Engineer: The target is a DUF3019 domain-containing protein from Vibrio, possibly just one domain of it: MTVPILLALFSLSGQGAVLDTPNYIVDIELHCAEGNVSCDNVTYKGVSKRSSNQIILKGHTLHRSCSDGKTPCQFVGYEFVNGKVQYRVFETGLLQVKNNHGVTLIEEQGQWNYDSTSGKE

The starting nanobody, numbered sequentially along its chain: EVQLQESGGGLVQAGGSLRLSCAASGSIDTVLLMGWYRQAPGKQREVVAVIFSSGIIAYVDSVKGRFTISRDNAKNTVYLQMNSLKPEDTAVYYCNVILNLREIRSEWGKGTLVTVSS

Here is the predicted structure of the unmutated complex.
Amino acid sequence: MTVPILLALFSLSGQGAVLDTPNYIVDIELHCAEGNVSCDNVTYKGVSKRSSNQIILKGHTLHRSCSDGKTPCQFVGYEFVNGKVQYRVFETGLLQVKNNHGVTLIEEQGQWNYDSTSGKE
Amino acid sequence: EVQLQESGGGLVQAGGSLRLSCAASGSIDTVLLMGWYRQAPGKQREVVAVIFSSGIIAYVDSVKGRFTISRDNAKNTVYLQMNSLKPEDTAVYYCNVILNLREIRSEWGKGTLVTVSS
Repeated sequence: MTVPILLALFSLSGQGAVLDTPNYIVDIELHCAEGNVSCDNVTYKGVSKRSSNQIILKGHTLHRSCSDGKTPCQFVGYEFVNGKVQYRVFETGLLQVKNNHGVTLIEEQGQWNYDSTSGKE
Repeated sequence: EVQLQESGGGLVQAGGSLRLSCAASGSIDTVLLMGWYRQAPGKQREVVAVIFSSGIIAYVDSVKGRFTISRDNAKNTVYLQMNSLKPEDTAVYYCNVILNLREIRSEWGKGTLVTVSS
């Protein structure tokens, strides 16, 4: 039996991006249908460079509102929650982690990598 | 359930090469991440190279250009080709996978020792 047509037609393989920061490697994968403005099924896979710590979180795309205050307009990144700790990965490549008191635990600028096989400049 | 067996470690002179293998018993199609870690004496275990389920590969800076991670899905095997080895690469190397089965689980191999003599 071959791979089901549904899996082949709706596969999300290759829809990832990896953020490489000084102390972390972070993979972001979206598990939503193509063409959606926002996504509530995003997976964060974090790997510490300095230890064996690994974390897997689920989250959503993060948007600013349009001028009407209601409509999602500007995509700014991704947001994940681990208990009371907030993780944000911005489209600019900033990784930011804050506790429930607003204290920044991690803030690191990284570089995005979208294709490991490199058809790159 | 997945079991990991590493092989290919040993003693090599600086500038030499080794290829580590990690055979997985069971399907690795549910793998979220595959990777190689290492632990030098007196240090914490640290990441060397990872392959994400997207196919994107990342390396730590100290091994970029010298080490290559790859996999052969037909053999359920992950490799780490290590070239231009240096004495500071001496460590126990561990294969790691993160799986999404009934729950997310991290599985580790038993480790294989790499010793690089000057």

Analyst: All structures and outcomes here are computed, with binding judged from models of the complex rather than from measurements.

Engineer: What happens with I56->H, in the binder's CDR2?

Analyst: The candidate ranks far better and becomes the baseline. The isoleucine rests against target A17 and V18. Histidine keeps those contacts, reaches target G16 and S116, and hydrogen-bonds to target D27. The site probably suits a side chain that offers both a packing surface and a donor for that carboxylate. Binder framework residues R45 and V47 also gain backbone hydrogen bonds to the target, while Y37 loses its contact with target S52.

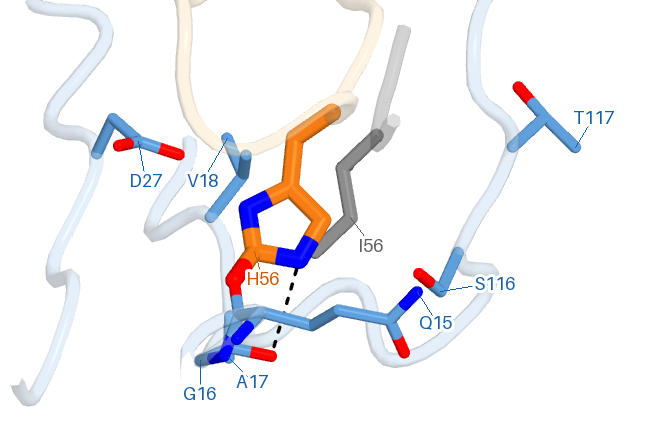
I56->H near target A17, V18 and D27, with the old side chain gray, the new one orange and target residues blue. The close-ups each come from a single predicted structure, whose polar contacts are dashed; only those that persist from model to model count as bonds in the text.

Engineer: And S54->A, in the same loop?

Analyst: Predicted affinity decreases, so serine stays. It hydrogen-bonds to target D27 and lies against target E29. Alanine still touches E29 and bonds to it through the backbone, but has no hydroxyl to offer D27, which is the likely cost.

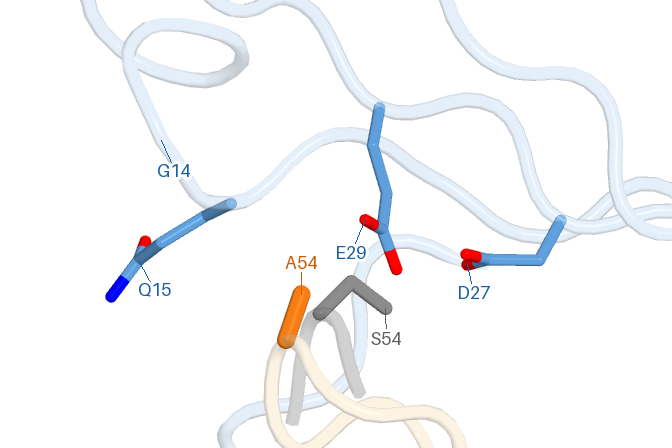
S54->A with target D27 and E29.

Engineer: How does G55->N fare?

Analyst: It ranks about the same, and the baseline keeps glycine. The backbone hydrogen bond between binder G55 and target S118 disappears, and asparagine only grazes target S116. That bond seems to contribute little.

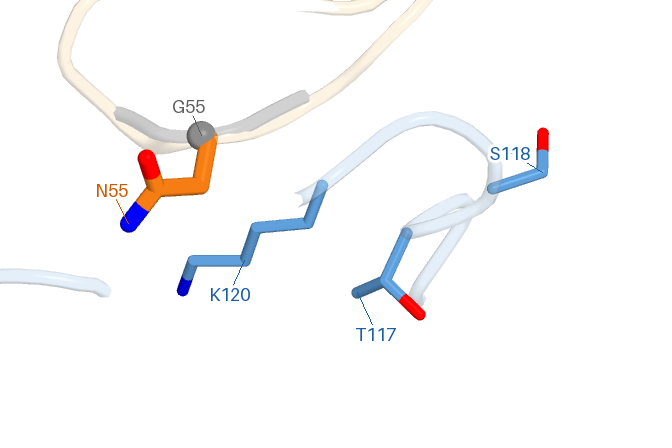
G55->N beside target T117, S118 and K120.

Engineer: What about L33->I + G55->R + I98->L, one in each CDR?

Analyst: Computed binding goes up, and all three carry forward. In CDR1, L33 only brushes target V47, whereas the β-branched isoleucine sits against both target V47 and K45. Binder R55 trades the backbone bond to target S118 for contact with target E121. In CDR3, leucine covers target Q54 and I56 just as isoleucine does. Elsewhere, binder Y37 regains target S52, while binder R45 and S106 lose hydrogen bonds. Closer packing at 33 is a plausible contributor, but no substitution is isolated.

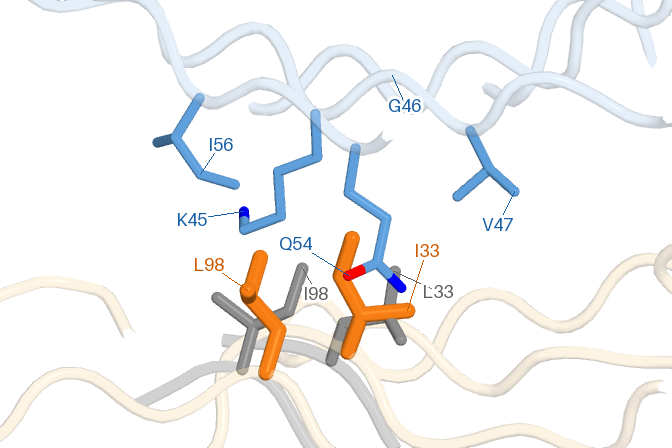
L33->I and I98->L with target K45, V47, Q54 and I56.

Engineer: Does E103->R change anything?

Analyst: The ranking is essentially level, so it isn't adopted here. Neither side chain at this CDR3 position makes lasting contact with the target, which fits a charge reversal going unnoticed.

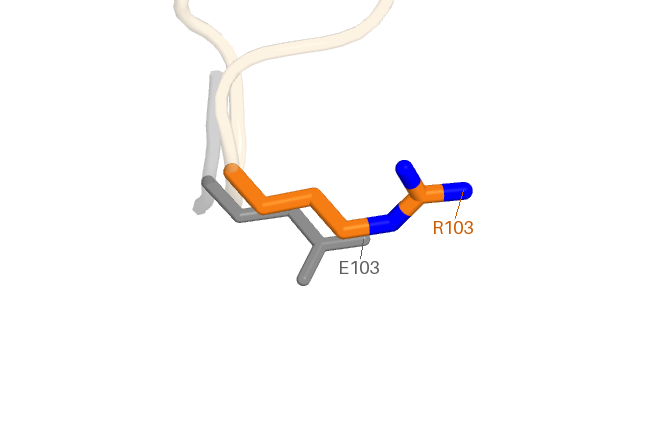
E103->R, with no target residue close enough to be drawn.

Engineer: Next is S54->H + H56->Y + I57->F, all in CDR2.

Analyst: This ranks far lower and is set aside. No reliable binding arrangement emerges, so there are no new contacts to read. In the baseline, binder S54 and H56 both hydrogen-bond to target D27, while I57 only skims target S116 and S118. Larger rings may crowd the loop and disrupt those bonds, though the cause can't be assigned to one position.

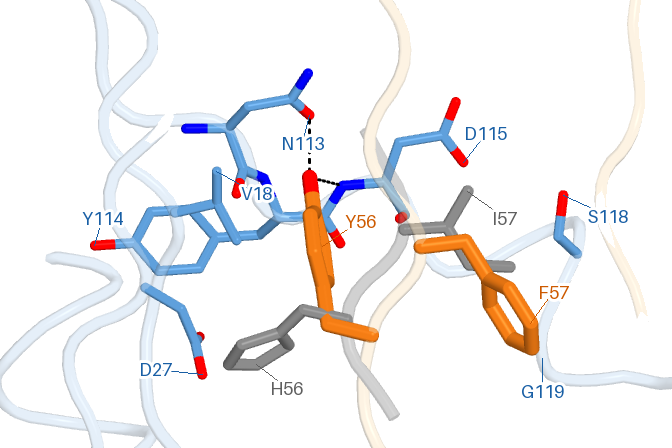
H56->Y and I57->F near target V18, D27, D115 and S118.

Engineer: What does S53->W do?

Analyst: Predicted affinity decreases sharply, and serine is retained. Its hydrogen bond to target K45 is lost, and tryptophan makes only glancing contact with K45 and target E29. A bulky ring appears to be a poor replacement for a small hydroxyl between these charged residues.

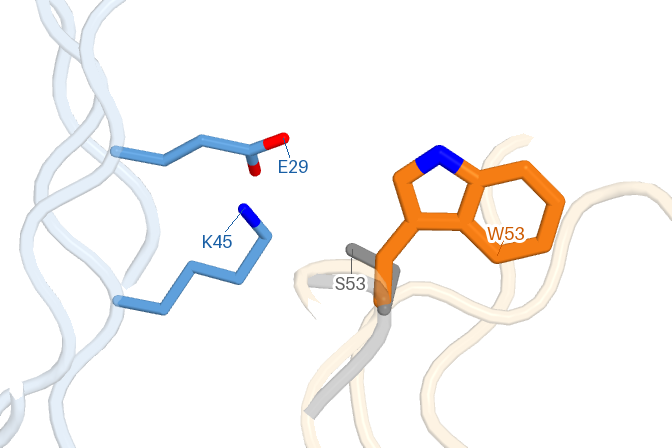
S53->W with target E29 and K45.

Engineer: And F52->Y, also in CDR2?

Analyst: That candidate ranks far worse, leaving the baseline unchanged. The phenylalanine nestles among target V18, I25 and V47 and against D27 and K45. With tyrosine, the complex can't be modelled with confidence. Only a hydroxyl is added, so I infer that this largely nonpolar patch lacks either the room or a suitable partner for it.

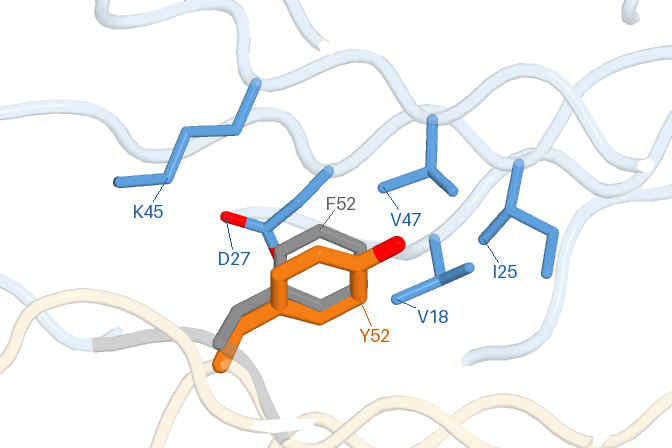
F52->Y laid onto the baseline's pose, among target V18, I25, D27, K45 and V47.

Engineer: How about S53->D + R55->S + I57->Q?

Analyst: Computed binding goes down, so none is kept. Binder D53 forms a salt bridge with target K45, but also places a negative charge near target E29. Binder S55 gives up the contact with target E121, and Q57 just grazes target V18. Binder Y37, V47 and H56 each lose some packing too. Repulsion may offset the salt bridge, although the other substitutions could share the blame.

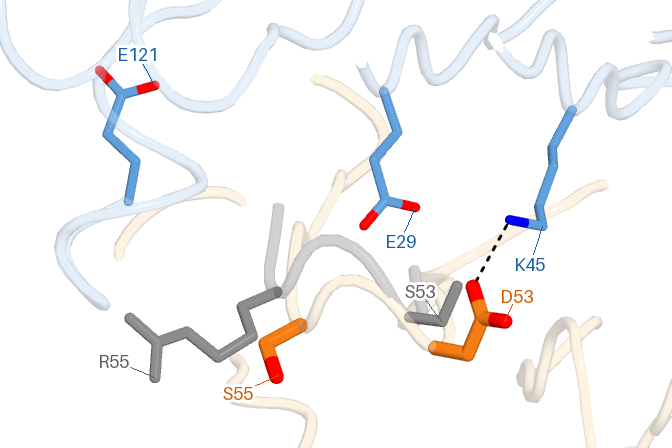
S53->D and R55->S with target E29, K45 and E121.

Engineer: Moving to CDR3, what comes of L98->Q?

Analyst: It ranks lower, and leucine remains. Glutamine gains a hydrogen bond to target Q54 but no longer touches target I56, and binder Y37 comes away from target S52. Covering that hydrophobic isoleucine seems to be worth more than an extra polar bond.

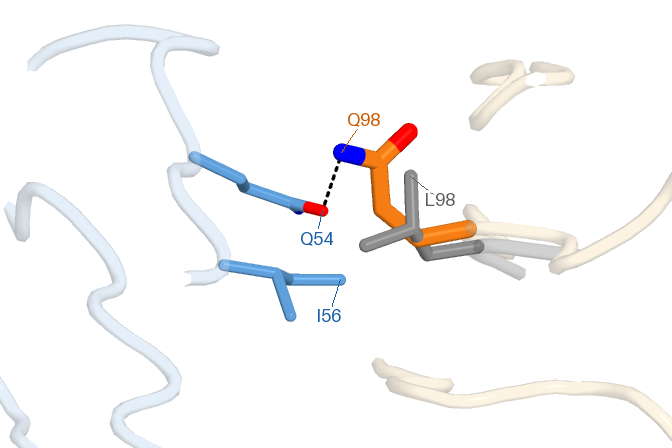
L98->Q with target Q54 and I56.

Engineer: What is the result for F52->H + R55->H + H56->Q?

Analyst: A far worse ranking, so the baseline stands. The prediction doesn't settle on a trustworthy pose. The candidate puts a more polar ring where binder F52 meets target V18, I25 and V47, and replaces the histidine that bonds to target D27 and S116. Trouble at 52 would agree with the tyrosine result, but this combination can't establish it.

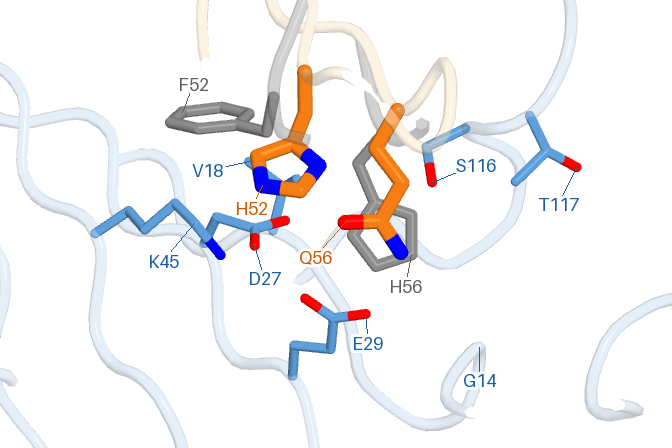
F52->H and H56->Q laid onto the baseline's pose, near target V18, D27, K45 and S116.

Engineer: And R55->G + H56->R + E103->R?

Analyst: Predicted affinity increases, making this the new baseline. Binder R56 forms a salt bridge with target D27 and hydrogen-bonds to the backbone of target G14 and I28. It loses histidine's contacts with target S116 but still lies along G16, A17 and V18. Arginine suits such a site, with an aliphatic stem for packing and a charged tip that donates in several directions.

Binder G55 and R103 have no persistent target contacts, and E103->R alone is neutral. That makes R56 the likeliest source of the gain, though restoring a flexible glycine beside it may also help.

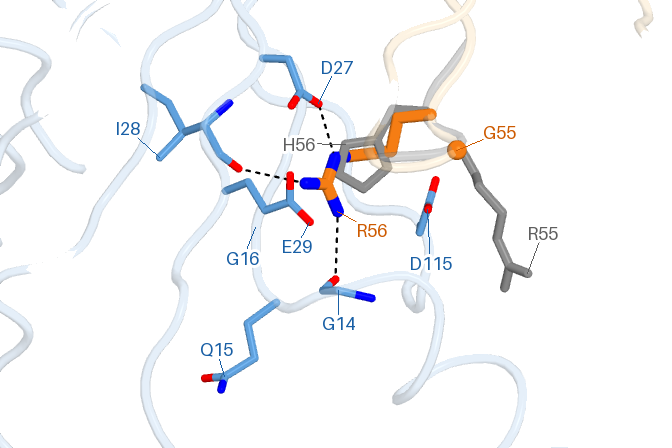
H56->R and R55->G near target G14, G16, D27 and I28.

Engineer: What about L101->V, in CDR3?

Analyst: Computed binding hardly moves, and leucine stays. Neither residue engages the target steadily, so shortening the side chain has little to disturb.

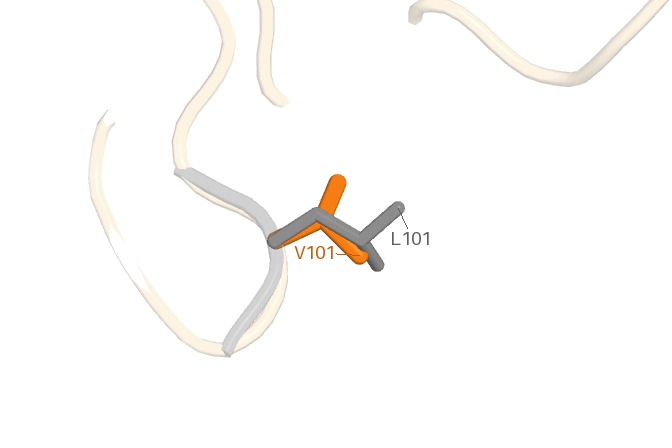
L101->V, with no target residue near enough to appear.

Engineer: How does R56->S + L98->E + I104->V compare?

Analyst: It ranks far lower and is dropped. The binder shifts on the target. Its S56 manages a hydrogen bond to target D27, but the salt bridge, backbone bonds and packing of arginine are gone. In CDR3, E98 touches target I56 but not Q54, and the shorter V104 loses target I56. Weakening both loops together probably explains the size of the fall.

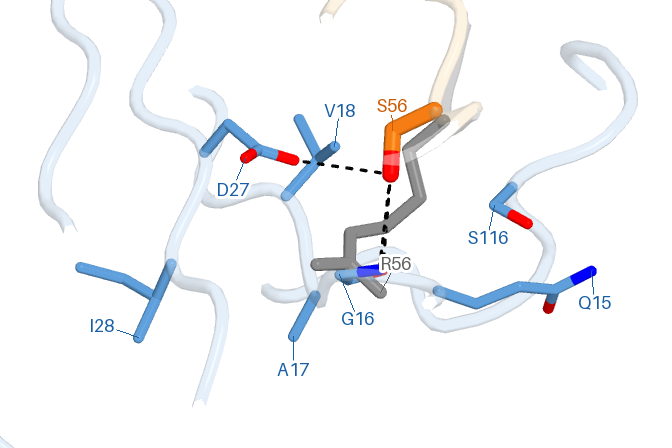
R56->S with target G16, A17, V18, D27 and I28.

Engineer: And S53->Y + R56->K + L98->M?

Analyst: Predicted affinity decreases greatly, so the baseline holds. Binder Y53 loses the hydrogen bond to target K45, as tryptophan does. Binder K56 keeps the salt bridge with target D27 and bonds to the backbone of target G16 and I28, but leaves A17 and V18. Binder S54 also loses its bond to D27. Binder M98 retains leucine's contacts and adds target I55. The ring at 53 is a strong suspect, so this doesn't tell us how lysine or methionine would do alone.

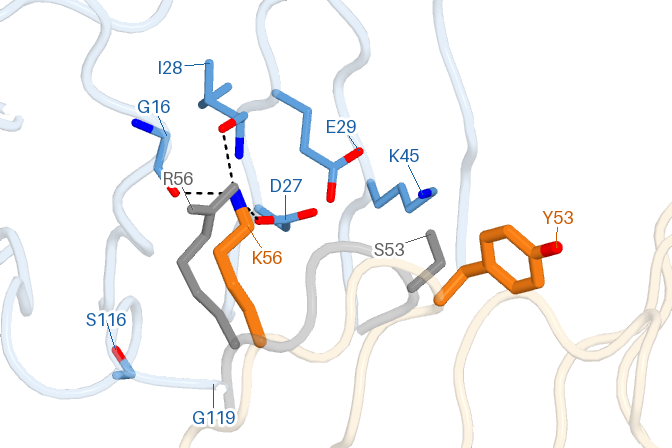
R56->K and S53->Y near target G16, D27, I28, E29 and K45.

Engineer: What follows from S54->Q + R56->L + L98->R?

Analyst: Computed binding goes down steeply, and the candidate is discarded. The nanobody adopts a different pose. Binder L56 now rests on target V47 and K49, and binder Q54 scarcely reaches target I25. Binder R98 takes over the acidic site, forming salt bridges with target D27 and E29 but sitting near the like charge of target K45. This suggests that the site attracts arginine, and that supplying it from CDR3 sacrifices the original fit.

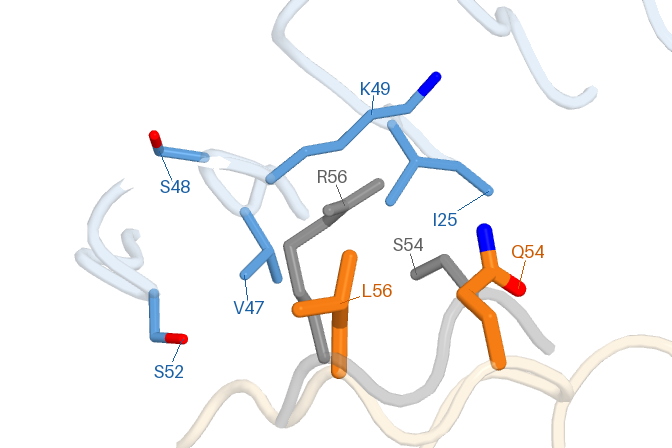
R56->L and S54->Q, with the old binder laid onto the new pose, near target I25, V47 and K49.

Engineer: What about I33->V + F52->G + N96->E?

Analyst: The candidate ranks far worse and goes no further. Its placement on the target is too uncertain to interpret. Glycine removes the whole ring at binder 52, valine shortens the side chain that meets target K45 and V47, and glutamate replaces the amide that bonds to target Q54. Losing the ring is probably the heaviest cost, but the effects aren't separated.

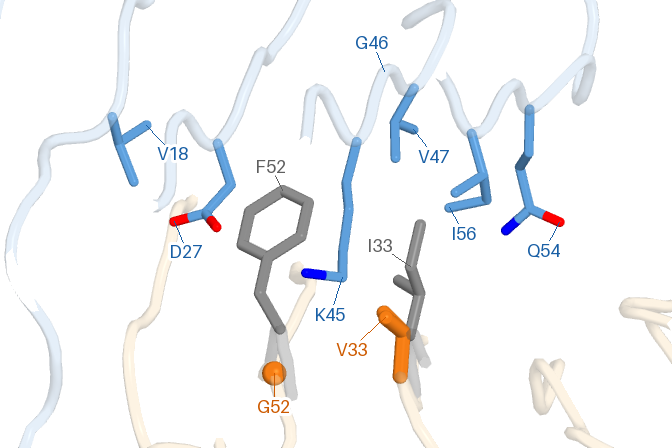
I33->V and F52->G laid onto the baseline's pose, near target V18, D27, K45 and V47.

Engineer: And L32->I, in CDR1?

Analyst: There is no real change in rank, so leucine is kept. Both isomers contact target K45 and I56. Binder I33 loses its contact with target K45, and binder I104 loses target I56, without an evident penalty.

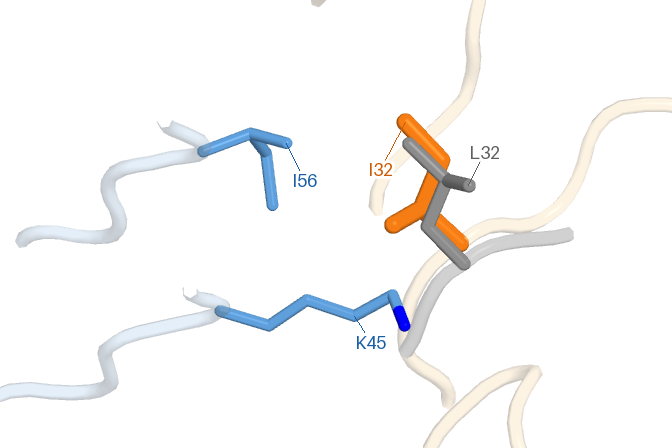
L32->I with target K45 and I56.

Engineer: Which design comes out best overall?

Analyst: The baseline reached with R55->G + H56->R + E103->R. It ranks far better than the start, and its interface is predicted with confidence. Its net changes are L33->I + I56->R + I98->L + E103->R.

Its sequence: EVQLQESGGGLVQAGGSLRLSCAASGSIDTVLIMGWYRQAPGKQREVVAVIFSSGRIAYVDSVKGRFTISRDNAKNTVYLQMNSLKPEDTAVYYCNVLLNLRRIRSEWGKGTLVTVSS

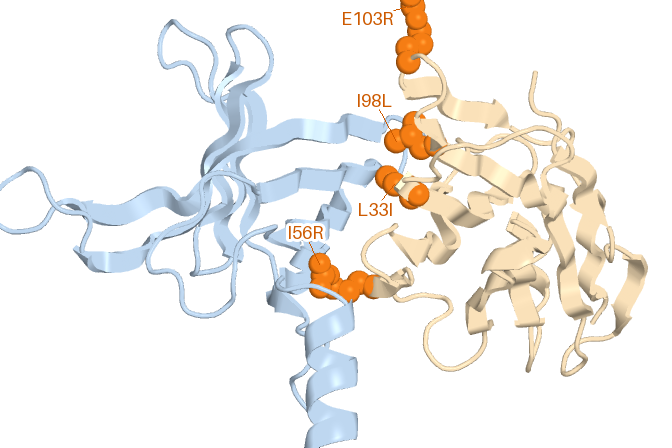
The final complex, with the target pale blue, the binder pale orange and side chains that differ from the start as orange spheres.

Engineer: So what does this target want from a binder?

Analyst: The predictions favor a CDR2 that pairs hydrophobic packing with hydrogen bonds. Binder 52 does best as phenylalanine, against target V18, I25 and V47. Binder 56 favors a side chain that lies along target A17 and V18 while donating to D27: histidine does this, and the best design uses arginine, adding a salt bridge and bonds to the target backbone. Small serines at binder 53 and 54 serve target K45 and D27.

Around that loop, the models favor aliphatic residues at binder 32 and 33 against target K45 and V47, and at 98 and 104 over target I56. Binder Y37 and N96 hydrogen-bond to target Q54. The framework also contributes through binder V47 against target V47 and K49, W108 against target S52, and K64 paired with target D20, though these positions are untested. Binder 55, 101 and 103 appear more tolerant.

The predictions argue against even an added hydroxyl on the ring at 52, bulky aromatics at 53, removing the hydroxyl at 54, and a polar residue at 98. An acid at 53 also calls for caution, because reaching target K45 brings it close to target E29.